Client: The target is an antitoxin SocA-like Panacea domain-containing protein from Bacillota: MKAIEVAKWFINELHPEPLKLQKLLYLAQGFSFAFYDRELFEDNIEAWVHGPVVPIVYHEYSSFKYNPISMNYELNDFSKDDQDVLNYVKDNYAKYDSKFLEEMTHNQEPWLMSRDGLDPDEKSDKTISKSAIASYFTSFINQPEEEAWD

The starting antibody Fv is: VH: EVQLQQSGPGLVKPSQTLSLTCAISGDSISLSTDEWNWIRQSPSRGLEWLGRTYYDYKWYNDYAVSVKSRITINPDTSKNQFSLQLNSVTPEDTAVYYCARLAPVDVGNLIISILDVWGQGTMVTVSS VL: QAVVTQPASVSGSPGQSITISCTGTSSKIVNRLGLSWYQQHPGKAPKLIIYELSKRPSGISYRFSGSKSGNTASLTISGLQAEDEANYYCSSFISRISFGGGTKVTVL

Predicted complex (target, then binder):
């Protein structure tokens, strides 16, 4: 589906700030790959300085700056599986502010690999590949190997 | 160390309101990312999650669909406790009721939540 | 219907190893992110013994271990002792917390 429709669901439920919304969208895409082996939305995610961002959604809501997005929408129907992913992200991550979520994503391979060779503050619109997102999030389905990251 | 201490009556008449309280020590109900849950257990239904309350710039509640029309969970920040009210009870609501903390833990560079601390339990019988 | 399924009972002799299964319908249900195990002695509250499929909280014996194969999580109790006689519950945290029906462990 389109990322803007997923964004409207989060806006109705949470009224998140614009940057927090971006982190919720990124997480939802990742968990859709992990739980259902498919993308949630077709739109690209880019490796911005402040973490993963869906540019088409960011530009729609950037005028709210650091304030809650105070919109309410009539939603299209979501499949049961898609609703399960959205509720999982809400239930586990919505209580964290955008700075916490940004720092979390800065430690994750999809963002790090897409920023390879860039200075920490260097602006970039490089796409985080769907395969990198899928590989990273799917790694949490199975039991970790004891020596994988020493 | 976080501990949860439950209180409330163990006998409730049908159609009345079940009311329980869970007191928190070693943690703050309003200053943590933890979530405060009620869970019940009966021989016929086993362990059943009822709902939660948590603070994120304001108080939020989530309730199980099976009880959503009858349940209220209220925080009391001044007493560092939270309560359960279940309206219009029937004998089917007879169970041991637990409060429990849902706390965050790191899984690699993701966060999940676990029920790591439980209250002692309160047996509630709904009978005439 | 329960999201995860457990056997009603498992028994073993002291010193043996036993395994309790927890089977879900998909990887969403049985995964590293949401699968936990609880021990409950009669008259007591449940106690968390395994989370993240295989991790033990502080104070939980190494005799308790967790694993996964496909959509089945397993709790293994090695060196079975009389005090291990209890009910064991797996849980899945998807959007809401869901518990299995529980498994009664009997020590012969």
């Amino acid at each position: 589906m389109k990322a803007i429709e997923v964004a409207k669901w989060f806006i109705n439920e949470l009224h998140p700030e614009p940057l927090k919304l971006q982190k919720l969208l990124y997480l939802a895409q990742g968990f859709s790959f992990a739980f259902y082996d498919r993308e949630l939305f077709e739109d690209n995610i880019e490796a911005w300085v402040h973490g993963p961002v869906v540019p088409i959604v960011y530009h729609e809501y950037s005028s709210f700056k650091y304030n809650p997005i105070s919109m309410n929408y009539e939603l299209n129907d979501f499949s049961k599986d898609d609703q399960d992913v959205l509720n999982y992200v809400k239930d586990n991550y919505a209580k964290y502010d955008s700075k916490f979520l940004e720092e979390m994503t800065h430690n994750q391979e999809p963002w790090l690999m897409s920023r390879d060779g860039l200075d920490p503050d260097e602006k970039s619109d490089k796409t985080i590949s769907k395969s990198a997102i899928a590989s990273y999030f799917t790694s949490f389905i199975n039991q970790p190997e004891e020596e994988a990251w020493d | 160390e976080v501990q949860l201490q439950q209180s409330g009556p163990g006998l409730v008449k049908p159609s009345q309101t079940l009311s329980l309280t869970c007191a928190i020590s070693g943690d703050s109900i309003s200053l943590s990312t933890d979530e405060w849950n009620w869970i019940r257990q009966s021989p016929s239904r086993g362990l059943e999650w009822l709902g939660r309350t948590y603070y994120d710039y304001k108080w939020y509640n989530d309730y199980a669909v099976s009880v959503k029309s009858r349940i209220t969970i209220n925080p009391d920040t001044s007493k560092n406790q939270f309560s359960l009210q279940l309206n219009s009870v029937t004998p089917e609501d007879t169970a041991v009721y637990y409060c429990a903390r849902l706390a965050p833990v790191d899984v690699g560079n993701l966060i999940i939540s676990i029920l790591d601390v439980w209250g002692q339990g309160t047996m509630v019988t709904v009978s005439s | 219907q329960a999201v995860v399924t457990q056997p009603a009972s498992v028994s073993g002799s002291p010193g043996q190893s036993i395994t309790i299964s927890c089977t879900g319908t998909s990887s969403k249900i049985v995964n590293r992110l949401g699968l936990s195990w609880y021990q409950q002695h009669p008259g007591k509250a449940p106690k968390l013994i395994i989370y993240e499929l295989s991790k033990r909280p502080s104070g939980i014996s190494y005799r308790f271990s967790g694993s996964k194969s496909g959509n089945t999580a397993s709790l293994t109790i090695s060196g079975l002792q009389a005090e291990d006689e209890a009910n064991y519950y797996c849980s899945s945290f998807i959007s809401r917390i869901s518990f299995g029906g529980g498994t009664k462990v009997t020590v012969l």

How does it sit?

Consultant: Every structure and outcome here is a model's prediction, untested by experiment. Numbering is sequential along each chain; binder residues carry HC (heavy) or LC (light), and unprefixed residues are the target's.

CDR-H3 and CDR-L1 cover aromatic residues on the target's helices, including F31, F35, F100 and F140. Salt bridges join HC E35 to K95, HC R52 to D91, HC D56 to K20, and LC K28 to D84.

Client: How would binding shift with LC N31W, LC L33A and LC S54R? In CDR-L1, LC N31 touches I141 and LC L33 meets F31, F35 and F140; in CDR-L2, LC S54 grazes Q143.

Consultant: It would likely weaken sharply. No reliable pose emerges. Lost leucine packing may contribute, but the three mutations cannot be separated.

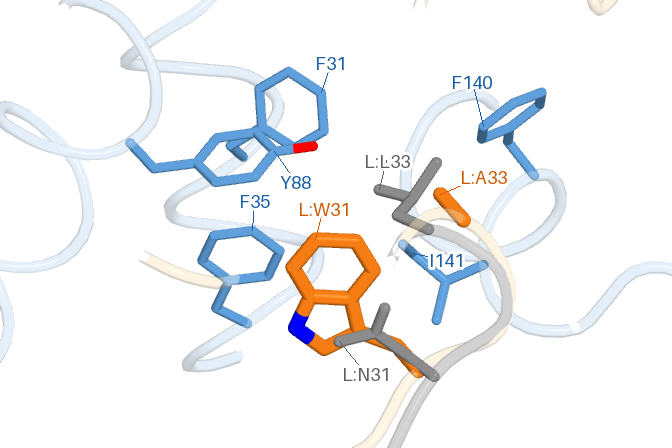
LC L33A and LC N31W near F31, F35, F140 and I141, with old side chains gray, new ones orange and target residues blue. Each close-up shows one of several predicted models, with close polar atoms joined by dashes; the text follows the consensus of the predictions, so the two can differ.

Client: Would HC L102E be preferred over the start? This CDR-H3 leucine has no lasting target contact.

Consultant: Yes, it is predicted to bind far better and becomes the template, the base for further mutations. The glutamate makes no stable contact either. Elsewhere, HC D62 pairs with K90 and packing on K95 and Y93 grows, while the D84 salt bridge disappears. The benefit may be indirect; the contacts leave it unexplained.

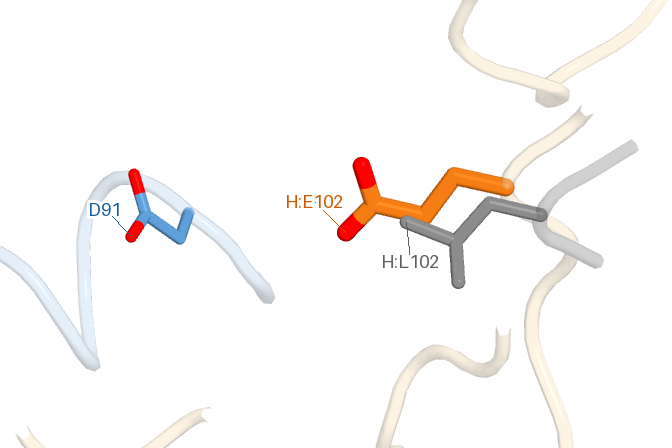
HC L102E with target D91.

Client: Does binding survive HC V107I, LC R32L and LC R96S intact? HC V107 in CDR-H3 rests on F140. LC R32 in CDR-L1 touches F140 and P144 and bonds backbone-to-backbone with I141. LC R96 in CDR-L3 touches N87 and pairs with D91, near the like-charged K90.

Consultant: No, predicted binding weakens greatly. The variant has no dependable pose. Removing both arginines' contacts is one possible cause.

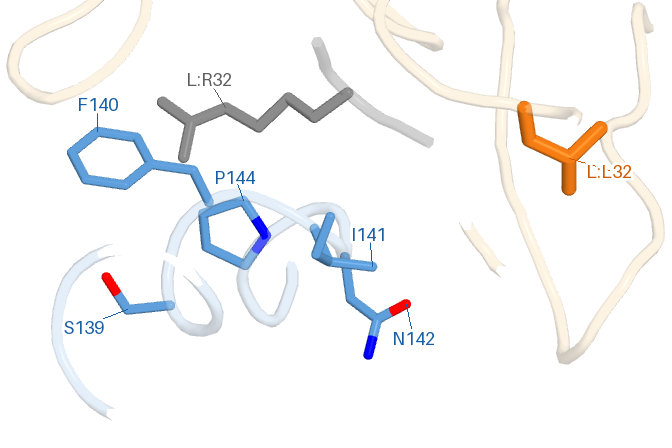
LC R32L laid onto the template's pose, near F140, I141 and P144.

Client: What would HC T33S, HC Y55R and LC R32S do to binding? HC T33 in CDR-H1 touches Y96 and bonds through its backbone to K95, which HC Y55 in CDR-H2 brushes. LC R32 lies along F140, I141 and P144.

Consultant: It would probably fall steeply. Again no convincing pose forms. LC R32 is a shared suspect, though neither variant isolates it.

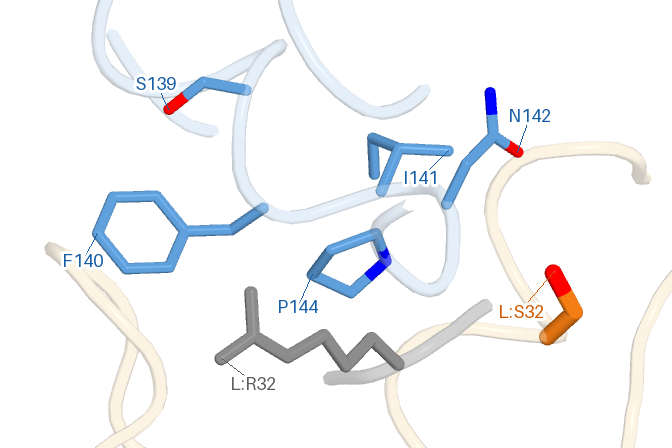
LC R32S laid onto the template's pose, beside F140, I141 and P144.

Client: Would HC V107L alone, lengthening the side chain against F140, be preferred over the template?

Consultant: No, the template is expected to bind far better. Leucine loses steady target contact, HC L110 leaves F137, and HC N109 trades its hydrogen bond to N107 for one to Y136. Compact valine seems to seat the loop better.

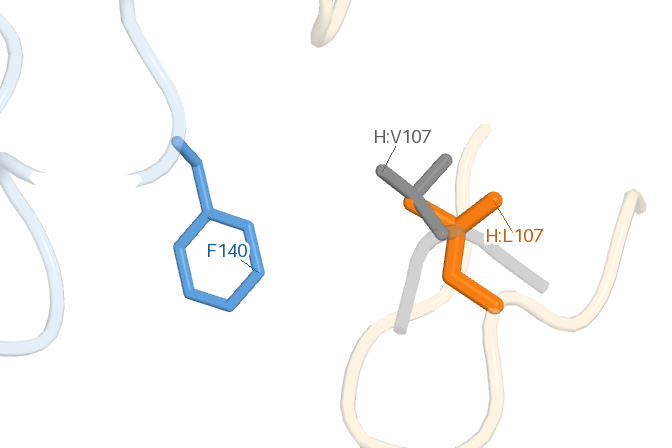
HC V107L beside target F140.

Client: Does binding withstand HC Y55D with the CDR-H3 mutations HC P104T and HC G108Y? The old contacts are all faint: HC Y55 with K95, HC P104 with K95 and Y96, and HC G108 with F140.

Consultant: No, modelled binding is much weaker. HC Y108 meets F140 and bonds through its backbone to Y136, HC T104 stays marginal, and HC D55 holds nothing. Salt bridges to K20 and K90 vanish, perhaps outweighing the gains.

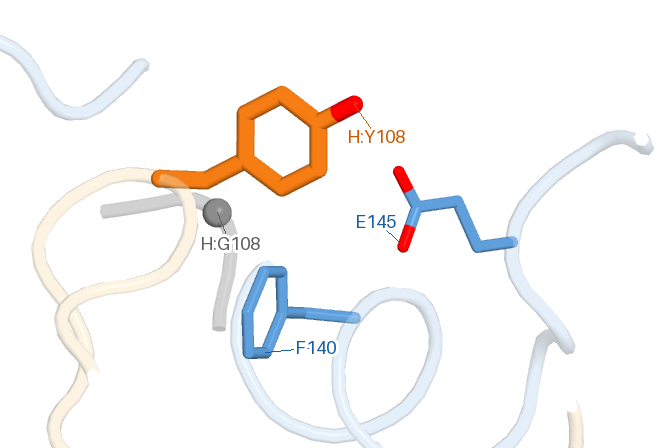
HC G108Y with target F140 and E145.

Client: How would binding respond to LC L33W? The leucine nestles among F31, F35 and F140, its backbone bonded to Y88.

Consultant: It would likely drop severely. No trustworthy pose results, suggesting that tryptophan is too bulky for this hollow.

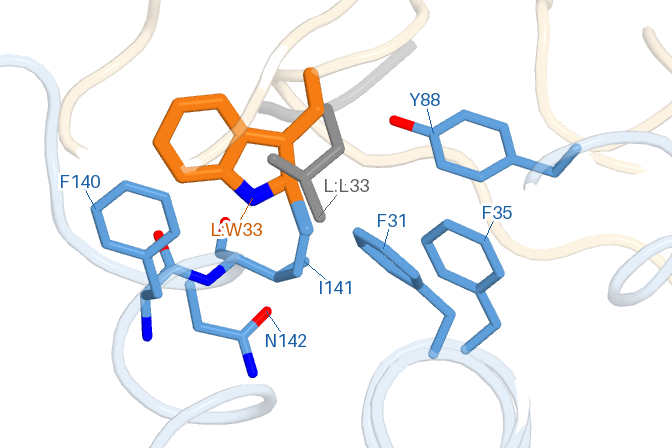
LC L33W among target F31, F35, Y88 and F140.

Client: Would HC Y55K, replacing the tyrosine that brushes K95, beat the template?

Consultant: No, predicted binding is about equal, so the template stays. Lysine also just grazes K95, probably too lightly for the like charges to matter much.

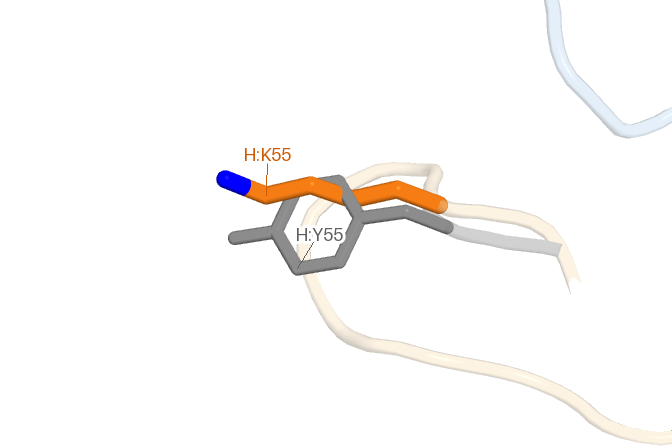
HC Y55K, with no target residue close enough to draw.

Client: Does binding survive HC I111P, LC N31T and LC I94F? HC I111 in CDR-H3 contacts Y93, Y96 and F100, with a backbone bond to Y93. LC N31 touches I141, and LC I94 in CDR-L3 meets F35 and Y88.

Consultant: Yes, and it is predicted to improve, so all three join HC L102E in the template. Each position keeps its contacts, while HC P111 adds M104 and LC F94 adds D84. The pose shifts, gaining hydrogen bonds to Y136 and S139 but losing HC salt bridges to K90 and D91. Broader packing and a proline-stiffened loop may help, though no single mutation can take credit.

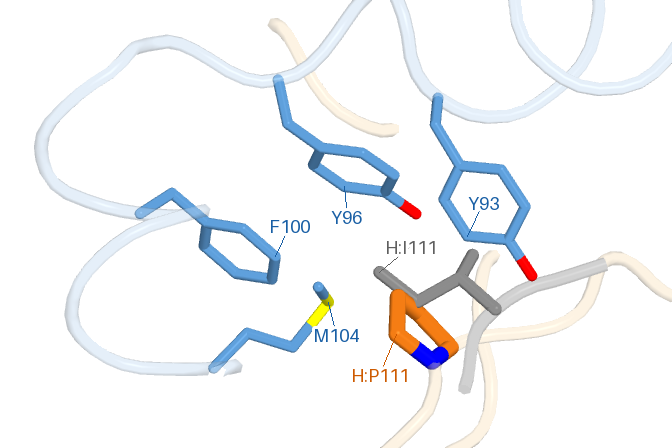
HC I111P against target Y93, Y96, F100 and M104.

Client: How would binding shift with HC G108R? The glycine's backbone now bonds to Y136.

Consultant: It would likely weaken greatly. That bond moves to N107, while HC V107 loses F140 and HC N109 loses N107. A large side chain here may displace the loop, which could also apply to the earlier tyrosine.

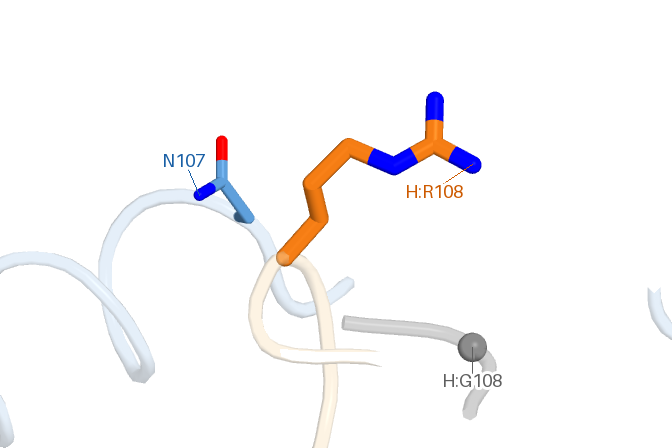
HC G108R near target N107, with the old binder laid onto the new pose.

Client: Would LC R32G be preferred? The arginine now lies along F140, N142, Q143 and P144, hydrogen-bonding to the backbones of S139 and F140.

Consultant: No, the template's predicted binding is far stronger. The variant finds no reliable pose. Glycine presumably gives up the side-chain contacts and loosens CDR-L1.

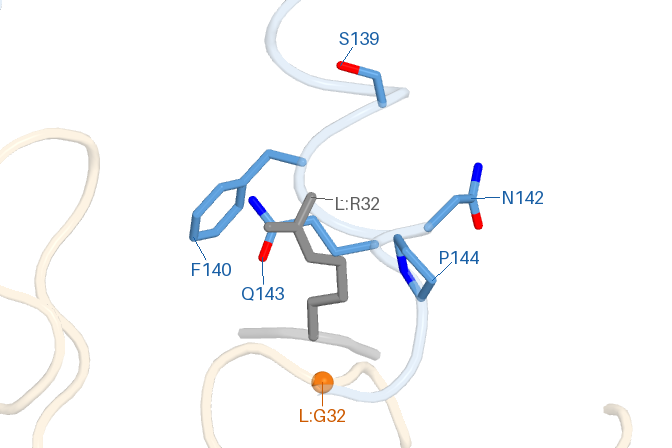
LC R32G beside target S139, F140, N142, Q143 and P144.

Client: Does binding hold with HC D56N, LC L33A and LC F94L? HC D56 in CDR-H2 pairs with K20 and touches K95. LC L33 meets F31, F35 and F140, and LC F94 meets F35, D84 and Y88.

Consultant: No, computed binding falls sharply. HC N56 bonds to the A94 backbone instead, LC A33 makes only a backbone bond to Y88, and LC L94 retains just F35. Losing both a charge pair and hydrophobic packing probably explains it.

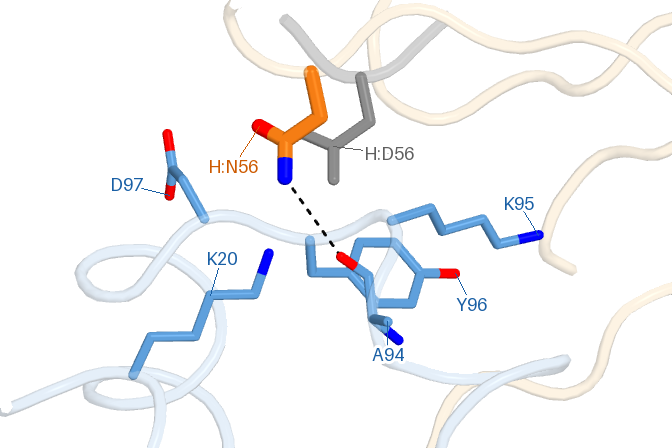
HC D56N near target K20, A94 and K95.

Client: What would HC D56Y, HC N109G and LC T31N do? HC D56 holds K20 and K95, HC N109 in CDR-H3 bonds to N107 and Q108, and LC T31 touches I141.

Consultant: Binding would likely weaken. HC Y56 lies against A94 and K95 but offers K20 only a hydrogen bond. HC G109 keeps Q108 and loses N107, while LC N31 still touches I141. The missing salt bridge or N107 contacts could be responsible.

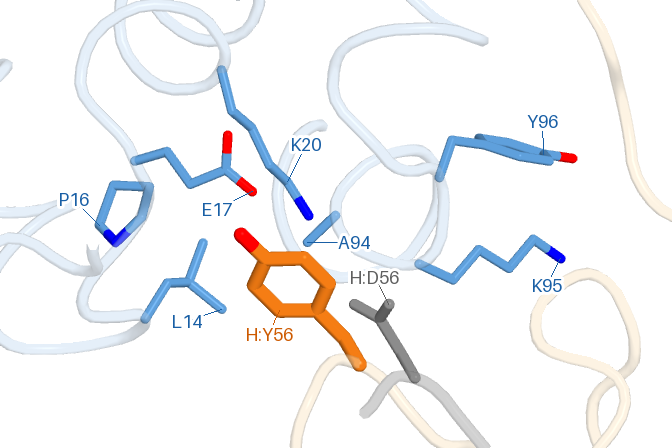
HC D56Y near target E17, K20, A94 and K95.

Client: Would LC L33F be favored over the leucine among F31, F35 and F140?

Consultant: No, the template is predicted to bind much better. Phenylalanine keeps those contacts and adds A34, so contacts alone do not explain this. Together with the alanine and tryptophan variants, it suggests a space suited to leucine's size and shape.

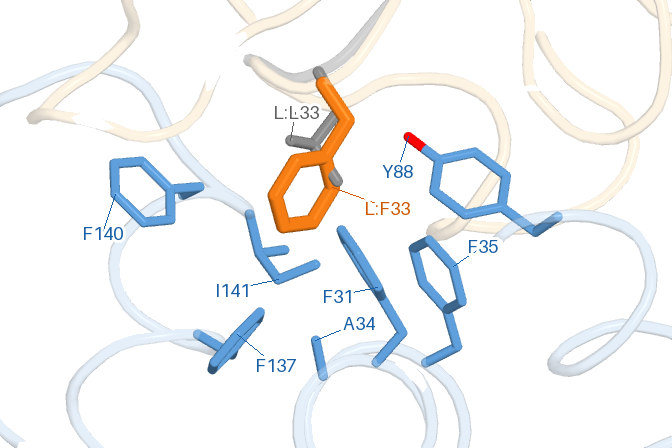
LC L33F among target F31, A34, F35 and F140.

Client: Does binding survive LC R32F, replacing the arginine that runs from S139 to P144?

Consultant: No, it is expected to weaken severely. The ring makes no lasting contact, LC T31 loses I141, and LC L53 loses N142 and Q143. Bulk apparently cannot replace arginine's flexible reach and hydrogen bonding.

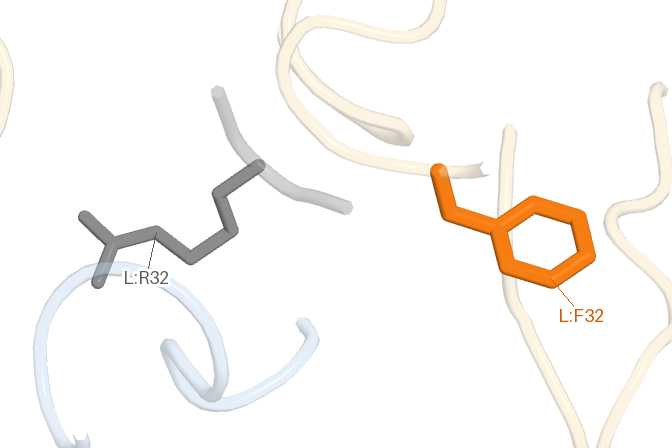
LC R32F, with the old binder laid onto the new pose and no target residue close enough to draw.

Client: Which design is best overall?

Consultant: The template carrying HC L102E, HC I111P, LC N31T and LC I94F, predicted to bind far better than the start: VH: EVQLQQSGPGLVKPSQTLSLTCAISGDSISLSTDEWNWIRQSPSRGLEWLGRTYYDYKWYNDYAVSVKSRITINPDTSKNQFSLQLNSVTPEDTAVYYCAREAPVDVGNLPISILDVWGQGTMVTVSS VL: QAVVTQPASVSGSPGQSITISCTGTSSKIVTRLGLSWYQQHPGKAPKLIIYELSKRPSGISYRFSGSKSGNTASLTISGLQAEDEANYYCSSFFSRISFGGGTKVTVL

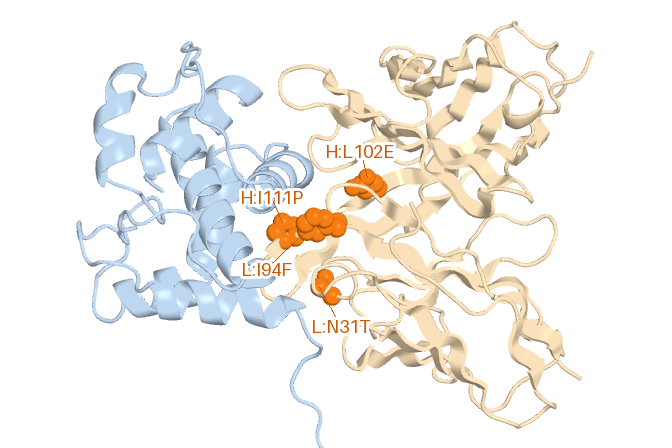
The final complex, with the target pale blue, the binder pale orange and side chains that differ from the start as orange spheres.

Client: What does this target want from a binder?

Consultant: The predictions favor closely fitted hydrophobic side chains on its aromatic surface: HC V107, HC L110 and LC L33 around F31, F35 and F140. HC P111 by Y93 and F100, LC F94 by Y88, and LC T31 by I141 are favored as a group.

They also favor arginine at LC 32 and, without direct contact, glutamate at HC 102. Acidic HC E35 and HC D56 complement K95 and K20, and polar HC N109 meets N107, though their separate contributions are unknown. HC 55 tolerates lysine. The predictions argue against enlarging HC V107 or HC G108, resizing LC L33, or replacing LC R32.